Side-chain changes in a minibinder against hemolysin

The target is hemolysin from Hyphomicrobiales.

Target sequence: MSDFSTRSASEATKEQDGSSSEEGSSPQRSSAAHKPQSSFWARAARILKPAGGNLREDIADALMSDRAAEEAFSAEERAMLHNILRFREVRVEDVMVPRSDIHAVDVETSIGELMTLFQQTGHSRMPVYCDTLDDPRGMVHIRDLLSYITLKALNGNGLDLACVDLGVTLEEAGIIRSILFVPPSMQASDLLARMQAARTQMALVIDEYGGTDGLVSHEDIVEMVVGDIEDEHDKEEALVTRVSQDVYLADARIELEEIAEVIGPDFDISAEIDEVDTLGGLLSTAIGRVPQRGEVVQAVAGFELHILDADPRRVKKVRITRMAPIAKRLQEGADLQTVGSGQGK

Starting binder sequence: MTKEEKYQAQLLGLAIQILSAPKVDFTSDSVDGYKDDDGDYIVEFTFTDMETGEIVIERYVVDEEDFPQIYAIVKLIYDSKNGNLDDDN

A model of the two together, with the target as the first chain:
């Protein structure tokens, strides 16, 4: 078995390694704490041996379906490992903010106007352009704006904001940073490496004619690999997980308002929210009893709710699937029309 | 083993190493990438065992062709685990 576990053998490891100087310098709390270069490959080979087929797929299957992997890693950690296997397939154009959605500022913008724009948009960084975004000049960071204002506001005994000329332009203030320019076909992993090497957190996506197609931030790439680190879903992820763009796995205890926020406005619970509080309550009310494992409930128009686990007293786990466009939903039947009681609201 | 399989094995091994390591004093822990005196490309983990105060260093050789991507991803995973993903980078 691989010695990737870091905590399970702390006492036994010390007794077994009383003379461990020949293997390295560290306690055996983590077998990976030793310095031998080959241990990395030995652990990788142990993970890979069971299948012998597609290496990436075999590792992902072992990590996500194996009970031992579930005990060794949290669901969040397993998702991260799965995401890094797929990361090479992602191109910059697949994840960029398209040009029409970019918040940017002109180089002639005053620092006073910039303060307002940061407050209004909630962004920490914006591209800087001259005349149009097709002539980019760099980026501006709210931290640099704050530092500039603070420096200019200092007088002998403190900060006096009346000393700051808010009419100074971004160019005159000298707070414009460089920005990366990348083609849309670049792999996202290559962009991550370039951002780290250049110590920059923003790139403009430039087409072959020199026009700006979009914007990628370091935060966008981070979310793609590791998910939301300040995960507002840590408590909701205990109760709901997005499996794909259209598929969600949920604990039936989740509140209806919370699941609707996660899924989106097309998950319309307006008719039910005043009568039931949870997903499980919605399901039981919709059919007049506690549904059994394997049942499909159509309690929300445009969605199928599959009961993955239940007992006689309550539903436990549900898979929520967003259905195809209205044309396909109408072809499948009229059940959605009869359940559309929300239409009375 | 194909180049793609070797890349994936290297990346996953390093990622598993980070996720399996105990969390220790963040101010003394690091992930570094560099080319050593022998010409090898190294990903190096440094952390302090808070029970003993001992500094532990683990070094892994990575293929030159894959090093930029592997180090970038490994650094990101490490920073994510230790709360270093602020927007002030």
């Amino acid at each position: 078995m691989s010695d990737f576990s870091t905590r399970s053998a702390s006492e036994a490891t010390k007794e077994q390694d009383g003379s461990s100087s020949e293997e390295g310098s560290s306690p055996q709390r983590s077998s990976a704490a030793h310095k031998p270069q080959s241990s990395f490959w030995a652990r990788a080979a142990r993970i890979l041996k069971p299948a012998g087929g597609n290496l990436r797929e075999d590792i992902a299957d072992a990590l996500m379906s194996d009970r031992a992997a579930e005990e060794a890693f949290s669901a969040e950690e397993r998702a991260m490992l799965h995401n890094i296997l797929r990361f090479r397939e992602v191109r910059v154009e697949d994840v960029m903010v398209p040009r029409s959605d970019i918040h940017a500022v002109d180089v002639e913008t005053s620092i006073g106007e910039l303060m307002t724009l940061f407050q209004q948009t909630g962004h920490s960084r914006m591209p800087v352009y001259c005349d149009t975004l097709d002539d980019p000049r760099g980026m501006v960071h709210i931290r640099d704006l704050l530092s500039y204002i603070t420096l200019k506001a200092l007088n002998g005994n403190g900060l006096d904001l009346a000393c700051v000329d808010l009419g100074v332009t971004l160019e005159e203030a000298g707070i414009i940073r460089s920005i990366l320019f990348v083609p849309p076909s670049m792999q996202a992993s290559d962009l991550l490496a370039r951002m780290q090497a250049a110590r920059t957190q923003m790139a403009l996506v430039i087409d072959e004619y020199g026009g700006t197609d979009g914007l990628v931030s370091h935060e966008d790439i981070v979310e793609m690999v590791v998910g939301d680190i300040e995960d507002e879903h840590d408590k909701e992820e205990a109760l709901v997980t997005r499996v794909s763009q259209d598929v969600y796995l949920a604990d039936a205890r989740i509140e209806l308002e919370e699941i609707a926020e996660v899924i989106g406005p097309d998950f319309d619970i307006s008719a039910e929210i005043d009568e039931v509080d949870t997903l499980g309550g919605l399901l039981s009310t919709a059919i007049g009893r506690v549904p059994q494992r394997g049942e499909v409930v159509q309690a929300v128009a445009g969605f199928e709710l599959h009961i993955l686990d239940a007992d006689p007293r309550r539903v436990k786990k549900v898979r929520i699937t967003r259905m195809a466009p209205i044309a396909k939903r109408l072809q499948e039947g009229a059940d959605l029309q009869t359940v559309g009681s929300g239409q009375g609201k | 083993m194909t180049k793609e399989e070797k890349y994936q094995a290297q990346l996953l091994g390093l990622a598993i190493q980070i996720l399996s390591a105990p969390k220790v004093d963040f101010t003394s822990d690091s992930v570094d990438g560099y080319k050593d005196d022998d010409g090898d490309y190294i990903v190096e983990f440094t952390f302090t065992d808070m029970e003993t105060g001992e500094i532990v260093i683990e070094r892994y050789v990575v293929d030159e062709e894959d090093f930029p991507q592997i180090y970038a991803i490994v650094k990101l995973i490490y920073d994510s685990k230790n709360g270093n993903l602020d927007d002030d980078n």

All structures here are computer models, and each effect on binding is predicted from them, not measured.

1. What happens when the starting binder takes V56Y in strand 3 and Q69T in helix 2? It is expected to be a much stronger binder and becomes the running best. Y56 brushes target S39, where valine had no lasting partner. Q69 packed against target S189 and hydrogen-bonded to D190, whereas the shorter T69 only grazes them. The binder also shifts: its K23 meets target F73, and its V24 and D49 make a backbone hydrogen bond and a salt bridge, respectively, with target R43, while its S80 and D88 lose packing. The new seating may explain the gain, but neither change can be credited alone.

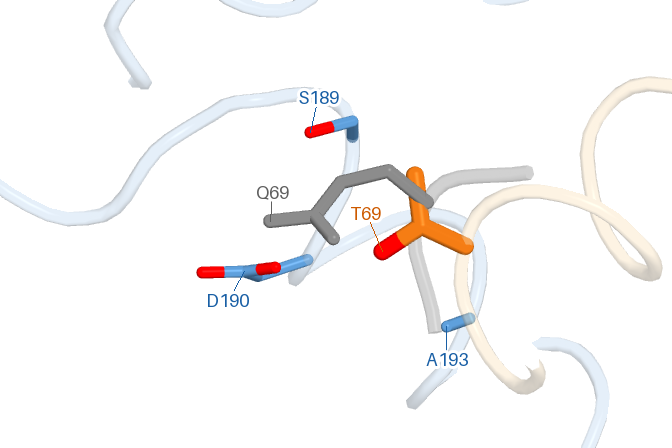
Binder Q69T near target S189, D190 and A193, with the old side chain gray, the new one orange and target residues blue. In every panel, a dashed line is a polar contact in that particular model; the description keeps to bonds found in a majority of the models.

2. How does the running best respond to L11F in helix 1 and D86S in the tail loop? The variant is expected to be a much weaker binder, and it cannot be placed reliably on the target. Binder L11 rested against target I84, while D86 had no stable partner. A rigid ring may fit poorly where leucine sat, though the lost charge could also matter.

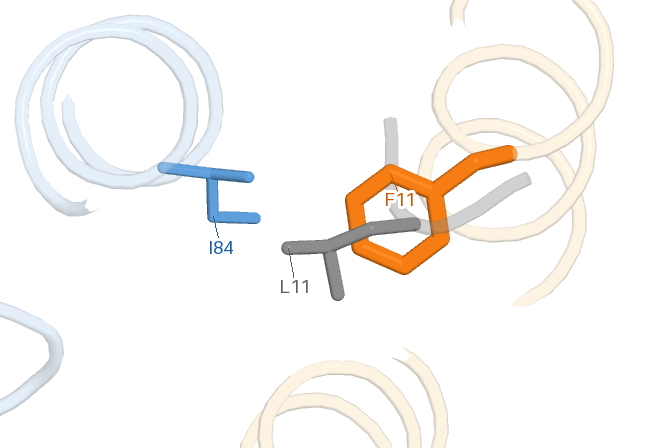
Binder L11F beside target I84.

3. What follows from E58D in strand 3 with Y71N in helix 2? A far weaker binder is expected, with an uncertain placement. Binder E58 only skimmed target P36, Q37 and F40, as Y71 did target Q196, so the contacts explain little. Aspartate generally suits strands poorly, as asparagine does helices, which could unsettle the binder's own fold.

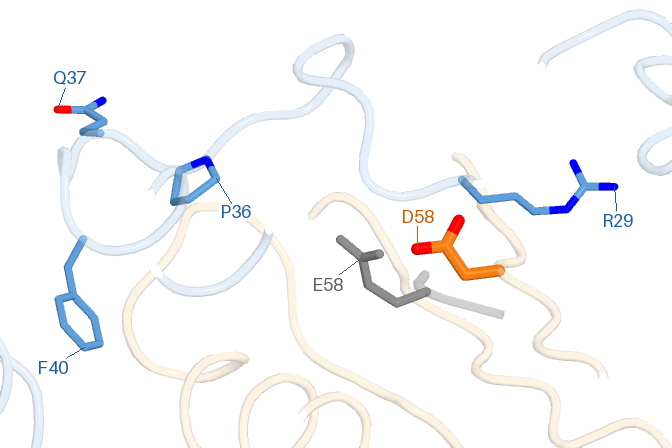
Binder E58D with target R29, P36, Q37 and F40.

4. What do E5R in helix 1 and E58P in strand 3 do together? They are expected to make a much weaker binder, for which no dependable pose emerges. Binder E5 had no persistent contact in the running best, and E58 lay lightly against the target. Proline lacks the backbone NH used in strand pairing, so it is a plausible cause, but the charge reversal is not tested separately.

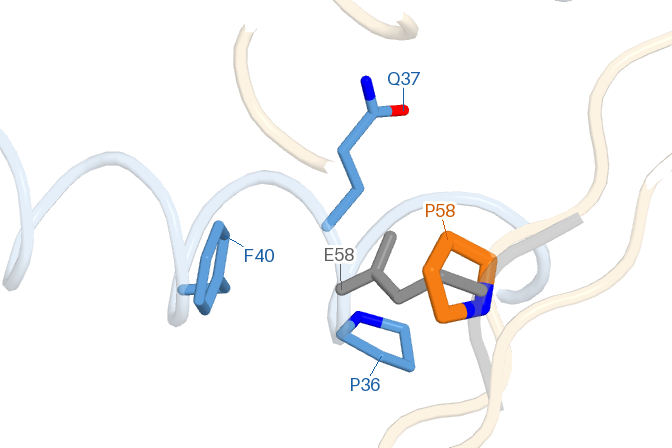
Binder E58P, overlaid on the earlier pose, near target P36, Q37 and F40.

5. How does V61A in strand 3 fare alongside L76Y in helix 2? This design is expected to be a far weaker binder, and its position on the target is unresolved. Binder V61 made no regular contact, but L76 nestled against target L192, V222 and V225. That aliphatic patch probably suits leucine better than a larger ring with a polar hydroxyl.

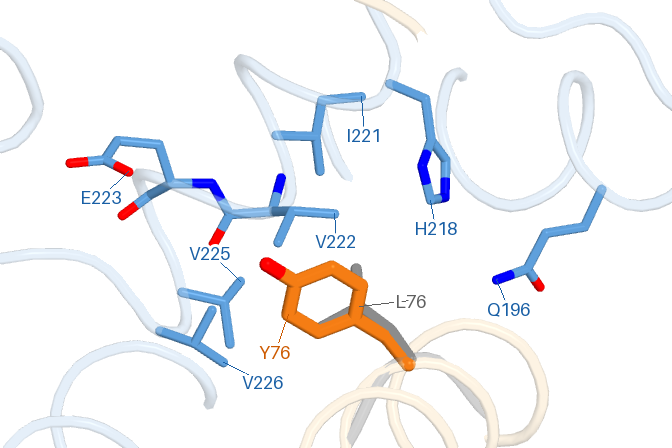
Binder L76Y, overlaid on the earlier pose, among target H218, I221, V222 and V225.

6. What is the effect of A21S in helix 1 with Y60L and V61L in strand 3? The expectation is a much weaker binder, without a trustworthy pose. Binder A21 grazed target F40, Y60 grazed target W41, and V61 had no settled partner. Adding a hydroxyl and removing a ring beside these aromatic residues may be costly, but such light contacts leave the cause open.

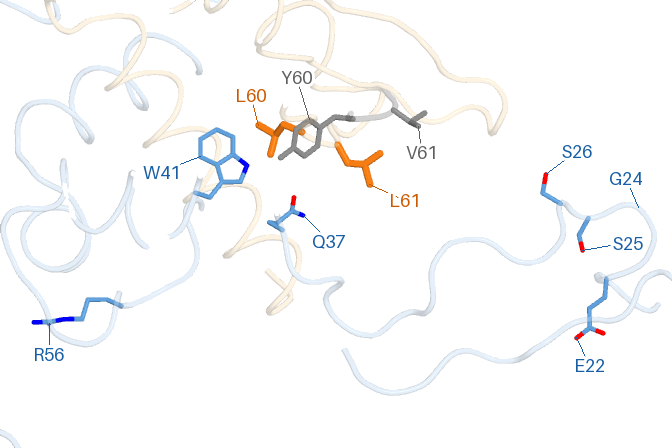
Binder Y60L and V61L with target Q37, W41 and R56.

7. Where do S20L in helix 1 and I77V in helix 2 lead? The result is expected to be a stronger binder, and both changes are carried forward. Binder S20 hardly reached target F40, L48 and F73, whereas L20, in a shifted pose, sits against L48 and F73. Binder V77 keeps isoleucine's contact with target M80 but gives up I84. Covering a hydrophobic surface with leucine in place of a small polar residue seems the likelier source of the gain.

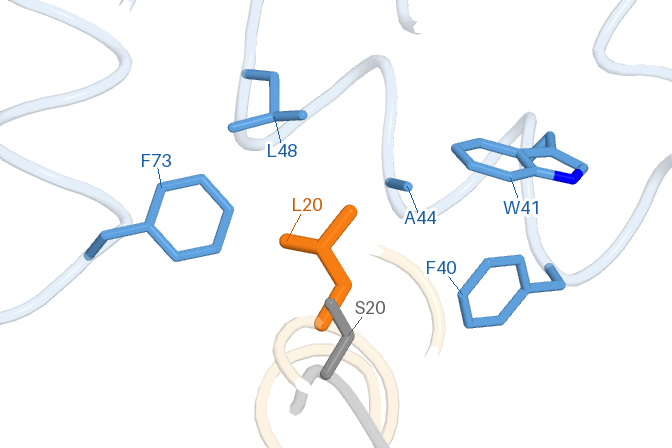
Binder S20L among target F40, W41, A44, L48 and F73.

8. What comes of Y7D and L20Y in helix 1 plus R59N in strand 3? A much weaker binder is expected, and its placement is unreliable. Binder Y7 lay against target R88, L20 against target L48 and F73, and R59 made a backbone hydrogen bond with target S10. Aspartate lacks tyrosine's broad packing face, and tyrosine may be too bulky at position 20, but their shares cannot be separated.

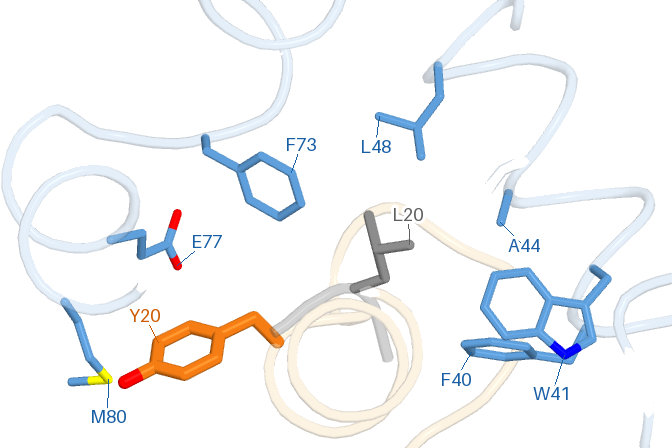
Binder L20Y, overlaid on the earlier pose, near target L48, F73, E77 and M80.

9. How do the neighboring helix 1 changes L20I and A21E compare with the running best? The variant is expected to be about as strong a binder and is not kept. Binder I20 retains target L48 and F73 and adds F40 and A44, while E21 leans on F40 more than alanine did. The pose moves, however, and binder Q17 loses its packing against target W41, so gains and losses may cancel.

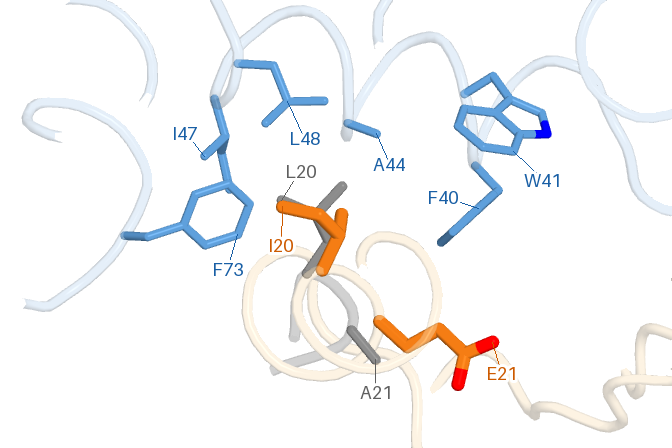
Binder L20I and A21E with target F40, A44, L48 and F73.

10. What if the binder takes I55L in strand 3 and N89V at its tail end? Its strength is expected to stay about the same, so the running best stands. Neither side chain at binder position 55 holds a target contact. V89 exchanges a glancing touch on target S124 for similarly light ones on R143, R177 and Q201. The pose also shifts, bringing binder D87 near the like charge of target E219.

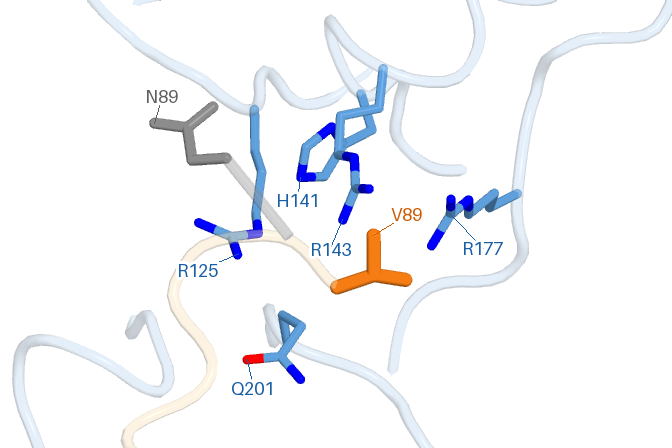
Binder N89V near target R143, R177 and Q201, with the old binder overlaid on the new pose.

11. What results from G13M in helix 1, Y56V in strand 3 and S80V in helix 2? This combination is expected to be a stronger binder and becomes the running best. Binder M13 reaches target W41 and R56, where glycine had no side chain to offer. V80 packs against target V226, which serine only brushed. V56, the starting residue again, loosens its contact with target S39, but in the shifted pose binder E54 hydrogen-bonds to S39, and binder E58 gains a hydrogen bond to target S38 and a salt bridge with target R56. Both the nonpolar packing and these polar links plausibly contribute.

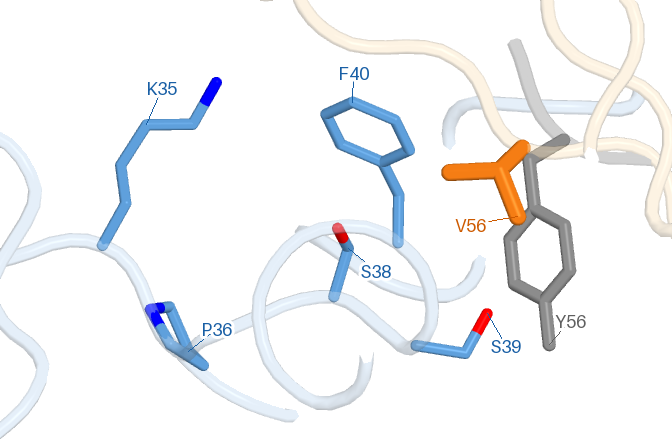
Binder Y56V beside target S38, S39 and F40.

12. How does the design take A15Q in helix 1 and T69N in helix 2? It is expected to be a far weaker binder, with no clear pose. Binder A15 lightly touched target L81 and I84, and T69 skimmed target R88, S189 and D190. A longer, polar glutamine may crowd the hydrophobic surface facing position 15, although asparagine could also destabilize helix 2.

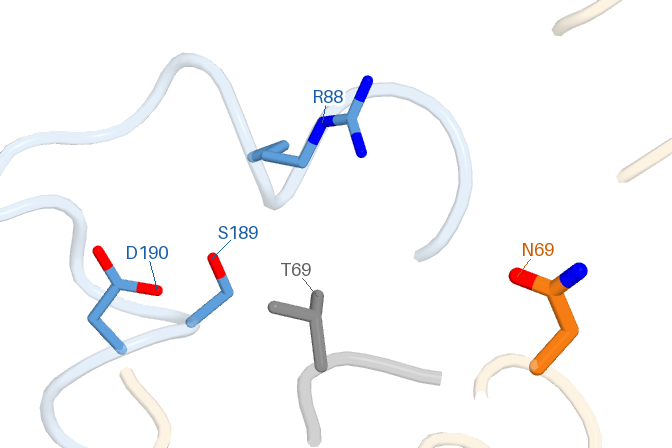
Binder T69N, overlaid on the earlier pose, near target R88, S189 and D190.

13. What do L12D in helix 1 and K75N in helix 2 bring? A much weaker binder is expected. Binder L12 packed against target L63, M64 and L81, whereas D12 merely grazes R56, I59 and L85. Position 75 brushes target Q196 either way. As the binder shifts, its L11, L19 and E54 lose contacts, while others form, including a salt bridge from its K81 to target E77. Putting a charge against a hydrophobic patch is the likeliest cause.

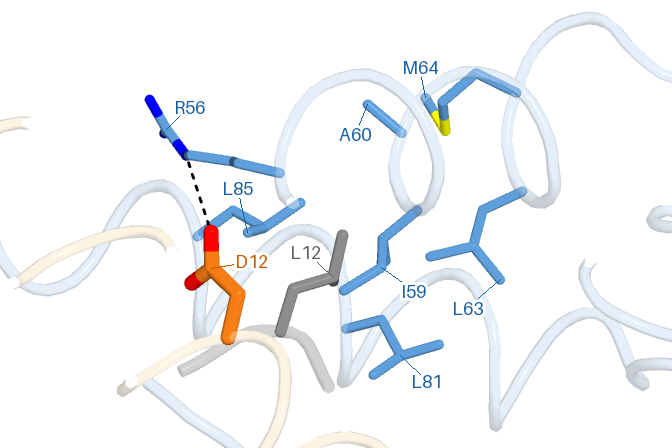
Binder L12D among target R56, I59, L63, M64, L81 and L85.

14. What happens with K35F in strand 1 and D86G and N89L in the tail? The variant is expected to be a much weaker binder and cannot be positioned with confidence. Binder K35 had no lasting partner, D86 grazed target R143, and N89 grazed target R125 and E219. These slight contacts do not account for the loss.

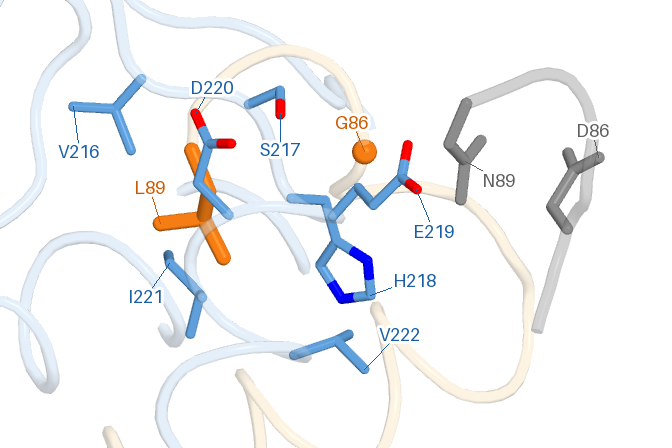
Binder N89L and D86G, overlaid on the earlier pose, near target H218, E219 and V222.

15. How do A15E in helix 1, T46I in strand 2 and E54T in strand 3 play out? Together they are expected to give a far weaker binder, whose pose is in doubt. Binder A15 sat close to target L81 and I84, T46 had no stable contact, and E54 hydrogen-bonded to target S39. As in trial 12, a long polar side chain may be unwelcome at position 15, though neither trial isolates it. Threonine may also be too short to reach S39.

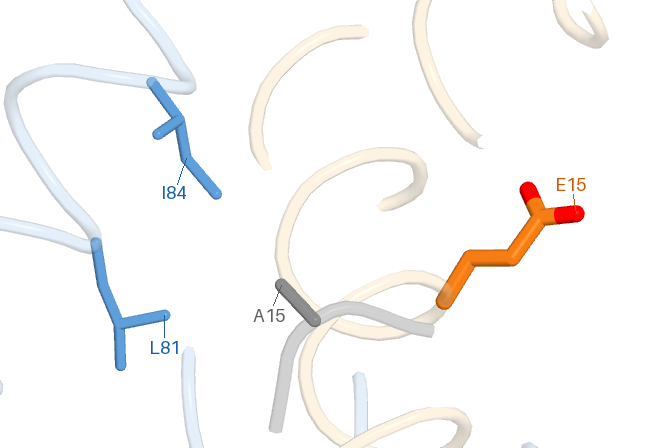
Binder A15E, overlaid on the earlier pose, beside target L81 and I84.

16. What is the outcome of M13Y in helix 1, F26M in strand 1 and N89M in the tail? A binder of similar strength is expected, and the changes are not kept. Binder Y13 retains target W41 and R56 and adds I59, while M26 preserves phenylalanine's contacts with target S39, F40 and R43. M89 settles against target M195, R199, T200, Q201 and H218, whereas asparagine made only light contacts. Offsetting this, perhaps, binder E54 loses its hydrogen bond to target S39, and binder E58 and Y60 lose their hold on target R56.

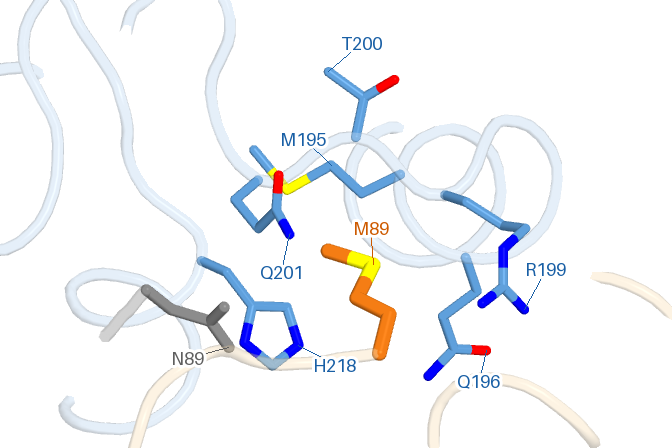
Binder N89M near target M195, R199, Q201 and H218, with the old binder overlaid on the new pose.

17. What do D66E, P68E and K75Y, all in helix 2, produce? The design is expected to be a much weaker binder, with no reliable placement. Binder D66 formed a salt bridge with target R88, while P68 and K75 just touched target A193 and Q196, respectively. A longer acid could misalign that bridge, and replacing proline could alter the start of the helix, but the contacts do not single out a cause.

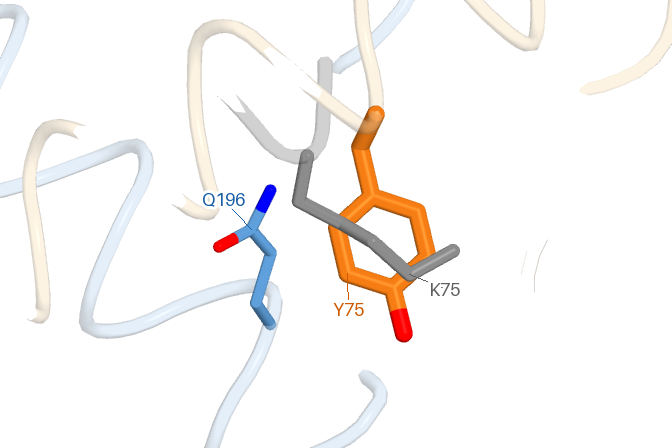
Binder K75Y, overlaid on the earlier pose, beside target Q196.

The best design overall comes from trial 11 and differs from the start by G13M, S20L, Q69T, I77V and S80V. It is expected to be a much stronger binder than the starting design, and its interface is modelled with confidence.

Final binder sequence: MTKEEKYQAQLLMLAIQILLAPKVDFTSDSVDGYKDDDGDYIVEFTFTDMETGEIVIERYVVDEEDFPTIYAIVKLVYDVKNGNLDDDN

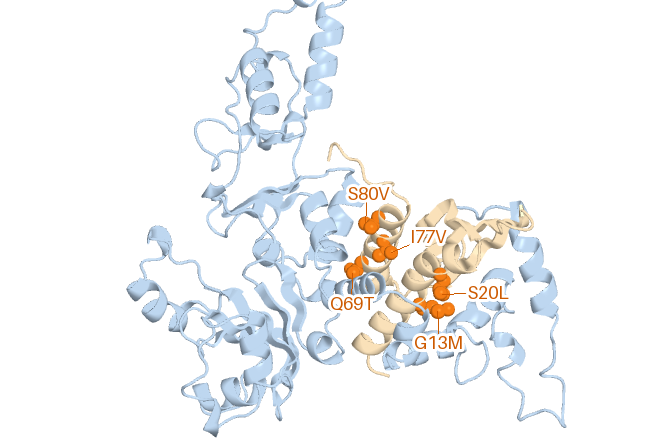
The final complex, with the target pale blue, the binder pale orange and side chains that differ from the start as orange spheres.

The predictions favor a broad hydrophobic face built from both binder helices. On helix 1, L11, L12, I16 and L19 cover target L63, M64, F73, L81 and I84. Position 13 suits methionine or tyrosine against target W41 and R56, and position 20 suits leucine or isoleucine against target L48 and F73. On helix 2, aliphatic residues at 72, 73, 76, 77 and 80 meet target M80, I84, F87, L192, V222, V225 and V226. Binder V24, F26 and F47 add nonpolar cover for target F40.

Around this face, the models favor complementary polar partners: binder E4 and D66 for target R88, D49 for target R43, E58 for target R56, D88 for target R143, K23 for target E77, and E54 for target S39.

Because the changes came in groups, what to avoid is inferred. The predictions disfavor variants with a charge at binder position 12, long polar side chains at 15, aromatic rings at 11, 20 or 76, or proline or aspartate at 58. Extra hydrophobic contact at position 89 brings no evident gain, so they favor keeping the helices snugly packed and the surrounding polar links intact.